User: The target is a cyanobacterial WcaF family extracellular polysaccharide biosynthesis acetyltransferase.

Target sequence: MRLDQYSLGSYTPGAPYWKQMLWYFVGSPLVQSYYLPFSGPKVWLLRRFGAQIGQGVRIKPGVRVKFPWRLTIGDYVWIGENAWLDNLAEITIESHVCISQDVYLCTGNHDWNHPSFALRTASIYIQQGSWLAARSVVGPGVTICLKLKQI

Starting nanobody, numbered sequentially: EVQLQASGGGFVQPGGSLRLSCAASGATSNIFAMGWFRQAPGKEREFVSAILARNPNIHYYADSVKGRFTISRDNSKNTVYLQMNSLRAEDTATYYCAWSTGGARPEYYDYWGQGTQVTVSS

Predicted structure:
């Protein structure tokens, strides 16, 4: 691992730079705000930046979304306080999912065995009826299934 | 309002192939997933396959069609395809395209297109 050789490789954020900057400086702070308790304005703002979001979605304060244009949420999803949707790749959440507080959905990792420390991304998919417990971490390329037998 | 147009049905011999198309038009940004269902005469409608609209790498198949049918999506169009290979007589049915607002499992498809007939016989 050589951090002086770091590169993004072929990765792209998937939007023009002006949209990334507008989201970074304006959109993301408003969605994260503890002074805006209502989900409606936050959902509207996420949609304006390219998210697909169904009806009845609840977004608590402190929620971070990296790239709204890579976010798809069904109906009646609850996203708990300070959840981090780190969607360098697509995050897809089916209807009737509950994401508890401080959950981290991480779509990116690095190739620590390569000198460039290159970014690697893979999508996350959360199937309907799932409940992610507080402070859970979901890594790149993981699918959370409703029908998983508890182990 | 999403409207679905299914096409590509026909007659084919056992072991043959057909490709079905389902074109979506209207308010297509509301589509979470698109799916194929089939109904043989005197039988209940059954799930065949589904694909997510914004993440087409996520797709599903009924066990009866795994390995023979392939679902795909045209990234430049709101069109979903079902490639049906190694067709059998029991695949004879009316095939319907459907879409959902928030899930990919069979019980979540509330919106349906017209059917297209597929007939597999010697």
């Amino acid at each position: 691992m050589r951090l002086d050789q770091y590169s993004l490789g072929s990765y792209t954020p998937g939007a023009p730079y002006w949209k990334q900057m507008l989201w970074y400086f304006v959109g993301s702070p408003l969605v994260q705000s503890y002074y805006l308790p209502f989900s409606g304005p936050k959902v509207w703002l996420l949609r304006r930046f390219g998210a697909q979001i169904g009806q009845g979605v609840r977004i608590k304060p402190g929620v971070r979304v990296k790239f709204p244009w890579r976010l798809t949420i069904g109906d009646y999803v609850w996203i708990g306080e300070n959840a981090w949707l780190d969607n360098l790749a697509e995050i897809t959440i089916e209807s009737h999912v509950c994401i508890s507080q401080d959950v981290y959905l991480c779509t990116g990792n690095h190739d620590w065995n390569h000198p460039s420390f290159a970014l690697r991304t893979a999508s996350i998919y959360i199937q309907q009826g799932s409940w992610l417990a507080a402070r859970s971490v979901v890594g790149p390329g993981v699918t959370i299934c409703l029908k998983l037998k508890q182990i | 309002e999403v409207q679905l147009q299914a096409s590509g049905g026909g007659f084919v011999q056992p072991g043959g192939s057909l490709r079905l198309s389902c074109a979506a038009s209207g308010a297509t940004s509301n589509i979470f997933a698109m799916g194929w269902f089939r109904q043989a005469p005197g039988k209940e409608r059954e799930f065949v396959s589904a694909i997510l609209a914004r993440n087409p790498n996520i797709h599903y198949y009924a066990d009866s069609v795994k390995g023979r049918f392939t679902i795909s999506r045209d990234n430049s169009k709101n069109t979903v395809y079902l490639q049906m290979n190694s067709l059998r007589a029991e695949d004879t049915a009316t095939y319907y395209c459907a879409w959902s607002t928030g899930g990919a499992r069979p019980e979540y498809y509330d919106y349906w297109g017209q059917g297209t007939q597929v007939t597999v016989s010697s």

Reply: All structures here, and all verdicts on whether binding rises, falls or holds, are computed rather than measured.

User: Consider Arg54→Tyr, Gly102→Ser and Tyr108→Ile in the binder. Do they raise, lower or preserve binding?

Reply: They lower it, by prediction. In the starting baseline, Arg54 in CDR2 hydrogen-bonds to the backbone of target Gly50 and Trp69, while in CDR3, Gly102 bonds to target Ser95 and Tyr108 to target Gln128. The variant has no reliable placement, so its contacts are unknown.

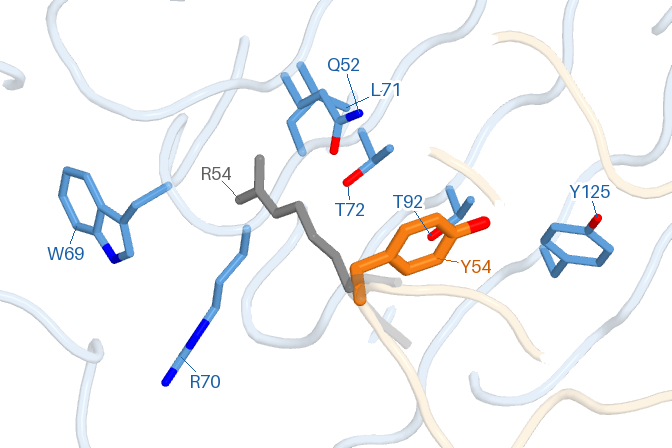
Arg54→Tyr overlaid on the baseline pose near target Gln52 and Trp69, with the old side chain gray, the new orange and target residues blue. The close-ups each come from a single predicted structure, whose polar contacts are dashed; only those that persist from model to model count as bonds in the text.

User: If Ser29→His, Phe32→His and Ile58→Val went in, would the complex be more or less stable?

Reply: Less stable, as modelled, with an uncertain pose. Ser29 in CDR1 makes a backbone hydrogen bond to target Gln52, and Ile58 in CDR2 rests on target Tyr125. Phe32 covers target Thr72, Gly74, Thr92, Ile93 and Glu94. Polar histidine may suit that patch less, but its effect isn't isolated.

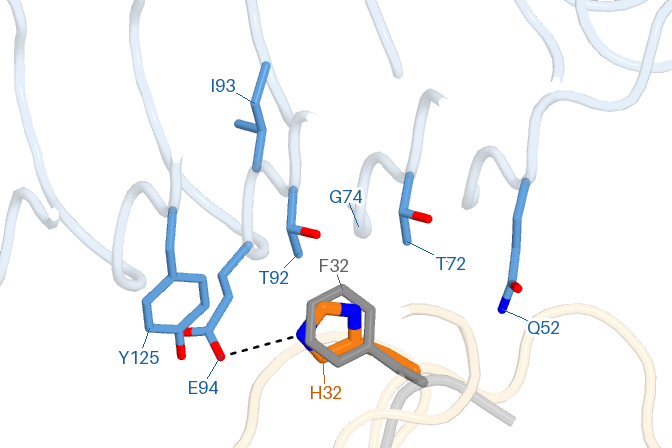
Phe32→His beside target Thr72, Thr92, Ile93 and Glu94.

User: Is the version with only Gly102→Ser a better binder than the baseline?

Reply: No, it's predicted to be poorer, and it finds no dependable pose. Gly102 makes backbone hydrogen bonds with Ser95 in a target loop. Glycine's small size and flexibility probably ease that close approach.

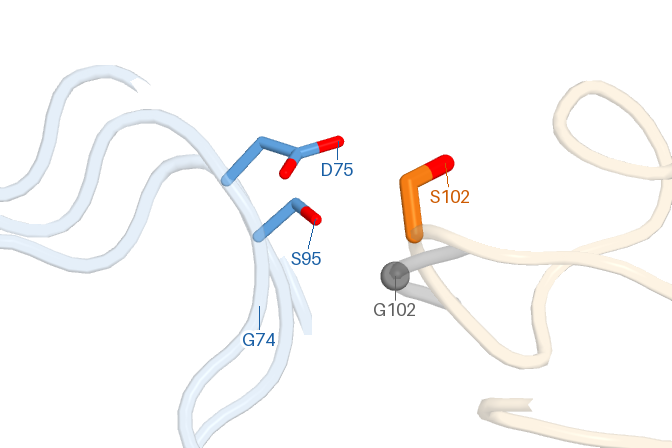
Gly102→Ser near target Gly74, Asp75 and Ser95.

User: Would Leu52→Val leave the nanobody binding any differently?

Reply: Yes, far more strongly in the prediction, and this becomes the baseline. Both side chains at this CDR2 position lie against Tyr125 on a target strand. With valine, binder Phe32 also reaches Tyr125, and binder Asn55 gains a hydrogen bond to target Ser123. The shorter side chain seems to let its neighbors settle closer.

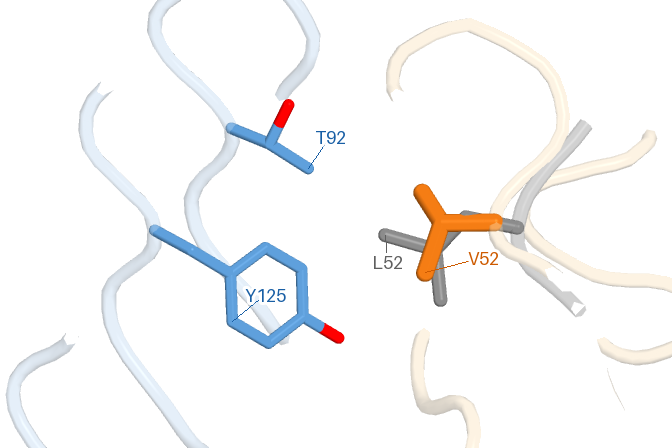
Leu52→Val beside target Thr92 and Tyr125.

User: Do Asn30→Arg, Gly103→Ala and Tyr108→His push affinity up or down?

Reply: Up, as computed, so all three carry forward. Gly103 only grazes target Glu94, whereas alanine packs against it and target Gln128. His108 has less contact with Gln128 than tyrosine had, and position 30 just brushes target Gln52 either way. The added methyl plausibly fills a gap, though the gain belongs to the group.

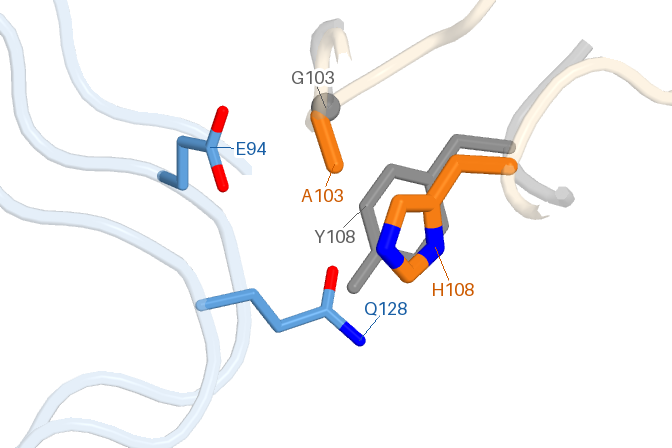
Gly103→Ala and Tyr108→His with target Glu94 and Gln128.

User: How does Ser29→Asn stack up against the baseline?

Reply: Roughly level in predicted binding, so the baseline stays. The backbone hydrogen bond to target Gln52 fades to a slight touch, suggesting that this bond contributes little.

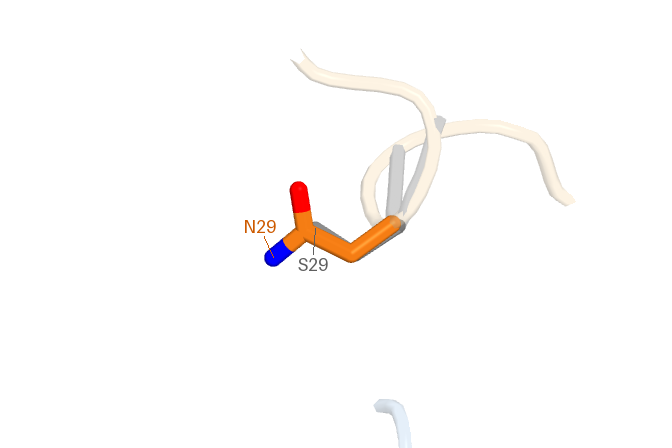
Ser29→Asn, with no target residue close enough to draw.

User: Consider Ser29→Asp, Asn57→Asp, Thr101→Arg and His108→Asn. What happens to binding?

Reply: Predicted binding rises, making this the baseline. In CDR3, Thr101's hydrogen bond to target Asp75 becomes a salt bridge from arginine. Asp29 gives up the bond to target Gln52, position 57 has no lasting contact in either form, and 108 still only skims target Gln128. The charge pairing is the likeliest cause, but it isn't tested alone.

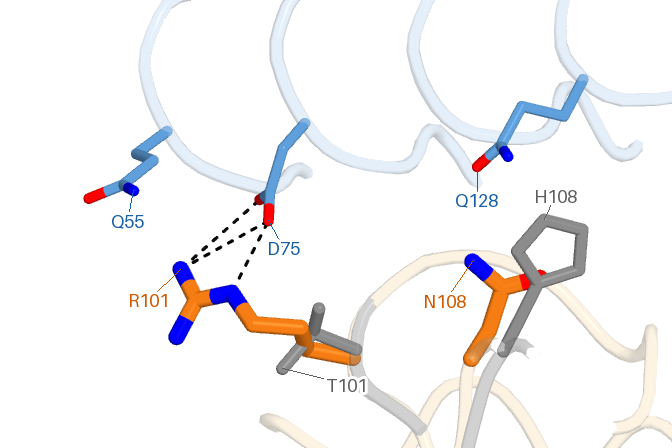
Thr101→Arg and His108→Asn with target Gln55, Asp75 and Gln128.

User: With Gly102→Val, Ala103→His and Arg105→Trp, would the complex be more or less stable?

Reply: Much less stable, as modelled, with no trustworthy pose. Arg105 has only marginal contact, but Gly102 and Ala103 sit directly against target Ser95, Glu94 and Gln128. Larger side chains may crowd this stretch of CDR3.

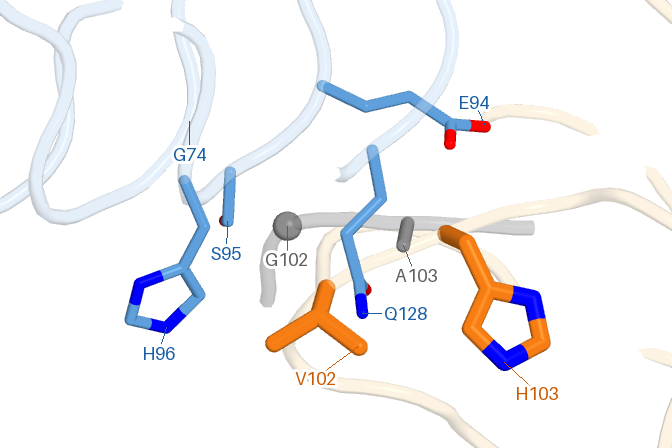
Gly102→Val and Ala103→His near target Glu94, Ser95 and Gln128.

User: Is the version with Ile31→Leu, Phe32→Leu, Arg54→Ser and Glu107→Met a better binder?

Reply: No, it's predicted to be far poorer. Leu31 loses a backbone bond to target Gln52, and Leu32 keeps only target Thr92 and Glu94 from phenylalanine's broad patch. Ser54 bonds to Thr92 instead of the target backbone that arginine reaches, while 107 still has no steady contact. Binder Arg30 takes over the salt bridge to target Asp75 from Arg101. Together these shifts suggest a rearranged, weaker fit.

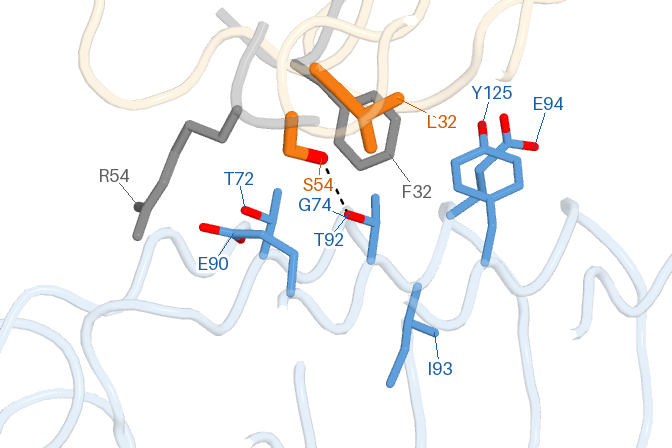
Phe32→Leu and Arg54→Ser near target Thr72, Thr92, Glu94 and Tyr125.

User: Would Asp29→Ser, Arg54→Met and Ala104→Arg change how it binds?

Reply: Yes, it's expected to bind far more weakly, and its placement is unresolved. Ser29 restores the starting residue. Methionine cannot donate Arg54's side-chain hydrogen bonds, and arginine adds bulk where Ala104's backbone bonds to target Glu94. Either could contribute.

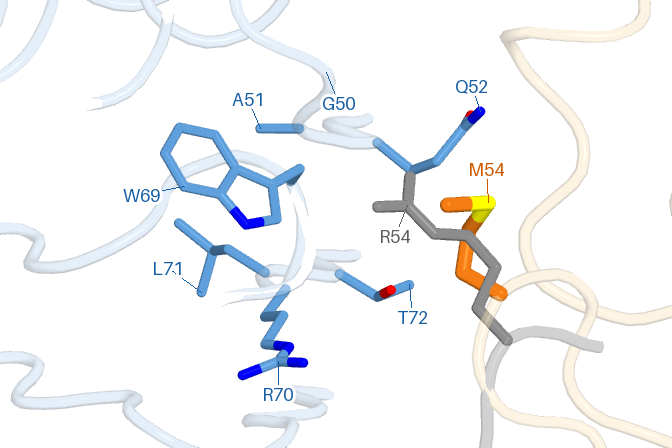
Arg54→Met near target Gly50, Gln52 and Trp69.

User: Does Ile58→Arg push affinity up or down?

Reply: Neither, by prediction, so Ile58 stays. Arginine keeps the contact with target Tyr125 and adds packing and a hydrogen bond at target Thr143. However, binder Phe32 loses Tyr125 and binder Asn55 loses target Ser123, so gains and losses may cancel.

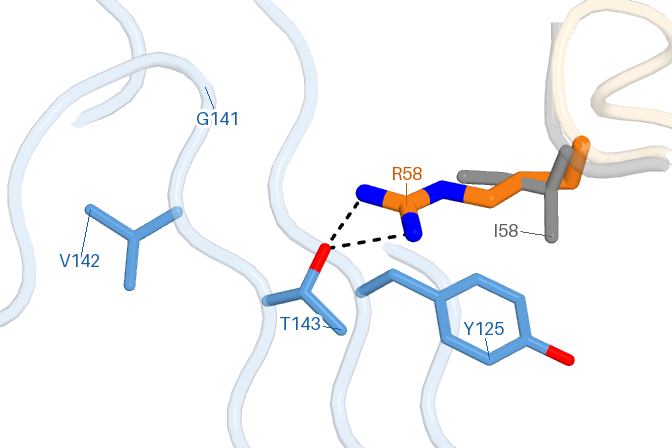
Ile58→Arg beside target Tyr125 and Thr143.

User: How does Ile31→Val compare with the baseline?

Reply: About level, as computed, and it isn't kept. Both residues bond to target Gln52 through their backbone, which probably explains why losing a methyl group matters little.

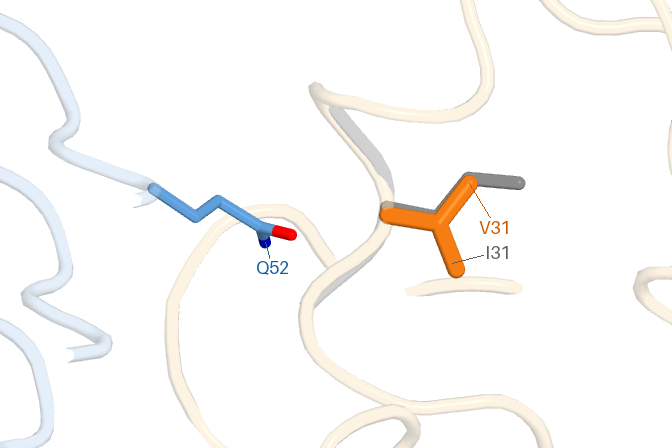
Ile31→Val beside target Gln52.

User: Consider Arg30→Tyr, Arg54→Ser, Gly102→Tyr and Ala104→Leu. Is binding raised, lowered or preserved?

Reply: Greatly lowered in the prediction, with no convincing pose. Arg30 only brushes target Gln52, but the other mutations remove Arg54's long hydrogen-bond donor and add bulk where CDR3 meets target Glu94 and Ser95. Their separate costs are unknown.

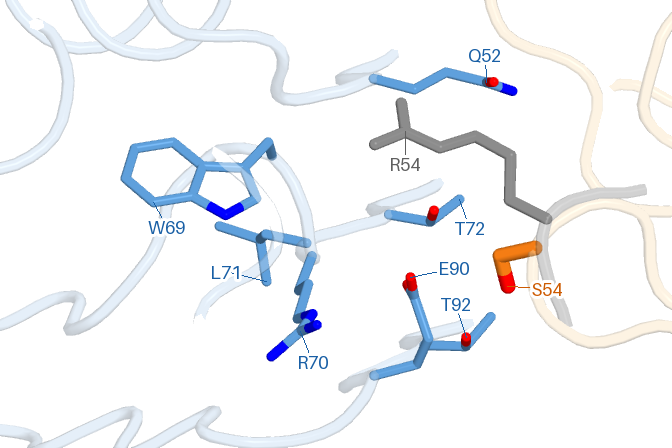
Arg54→Ser overlaid on the baseline pose near target Gln52, Trp69 and Thr92.

User: If Gly102→Arg went in alone, would the complex be more or less stable?

Reply: Less stable, as modelled. Arginine keeps the backbone bonds to target Ser95 and even packs against it, so the contacts don't explain the drop. Since serine also fares worse here, the loop may prefer a conformation that comes most easily to glycine.

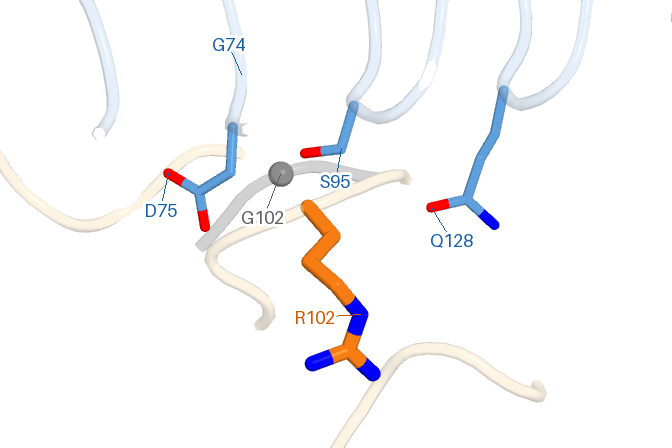
Gly102→Arg near target Asp75, Ser95 and Gln128.

User: Is the Val52→Tyr version a better binder than the baseline?

Reply: No, it's predicted to be far poorer. Tyrosine keeps the contact with target Tyr125, reaches target Thr92 and Glu94, and hydrogen-bonds to Glu94. Binder Asn55 also gains packing and a hydrogen bond with Tyr125, but binder Phe32 loses that residue. As with leucine, extra bulk may disturb the fit despite the added contacts.

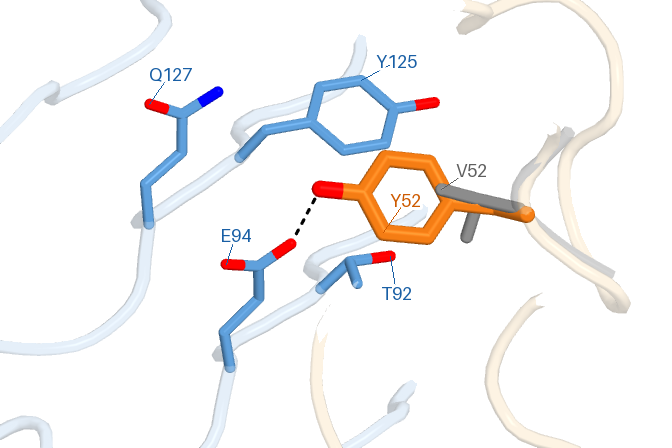
Val52→Tyr among target Thr92, Glu94 and Tyr125.

User: Which design comes out best, and what does this target want?

Reply: The best carries Ser29→Asp, Asn30→Arg, Leu52→Val, Asn57→Asp, Thr101→Arg, Gly103→Ala and Tyr108→Asn. It is predicted to bind far better than the start, with a confidently modelled interface.

Its sequence: EVQLQASGGGFVQPGGSLRLSCAASGATDRIFAMGWFRQAPGKEREFVSAIVARNPDIHYYADSVKGRFTISRDNSKNTVYLQMNSLRAEDTATYYCAWSRGAARPENYDYWGQGTQVTVSS

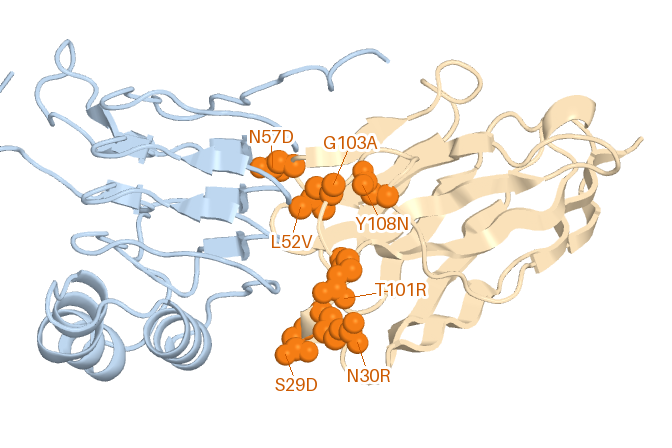
The final complex, with the target pale blue, the binder pale orange and side chains that differ from the start as orange spheres.

The predictions favor a compact hydrophobic valine at binder position 52 against target Tyr125, and glycine at 102 against target Ser95. Single mutations support both choices.

With less certainty, since these positions change only in groups, they favor aromatic Phe32 across the target's Thr72, Thr92 and Ile93 patch, Arg54 donating hydrogen bonds to the backbone of target Gly50 and Trp69, and positive Arg101 facing target Asp75. Small alanines at 103 and 104 appear to suit the surface around target Glu94.

Binder positions 29, 31 and 58 tolerate the single substitutions tried. The predictions argue against bulk at 52, replacing Gly102, and combinations that remove Arg54 or enlarge 102 through 104.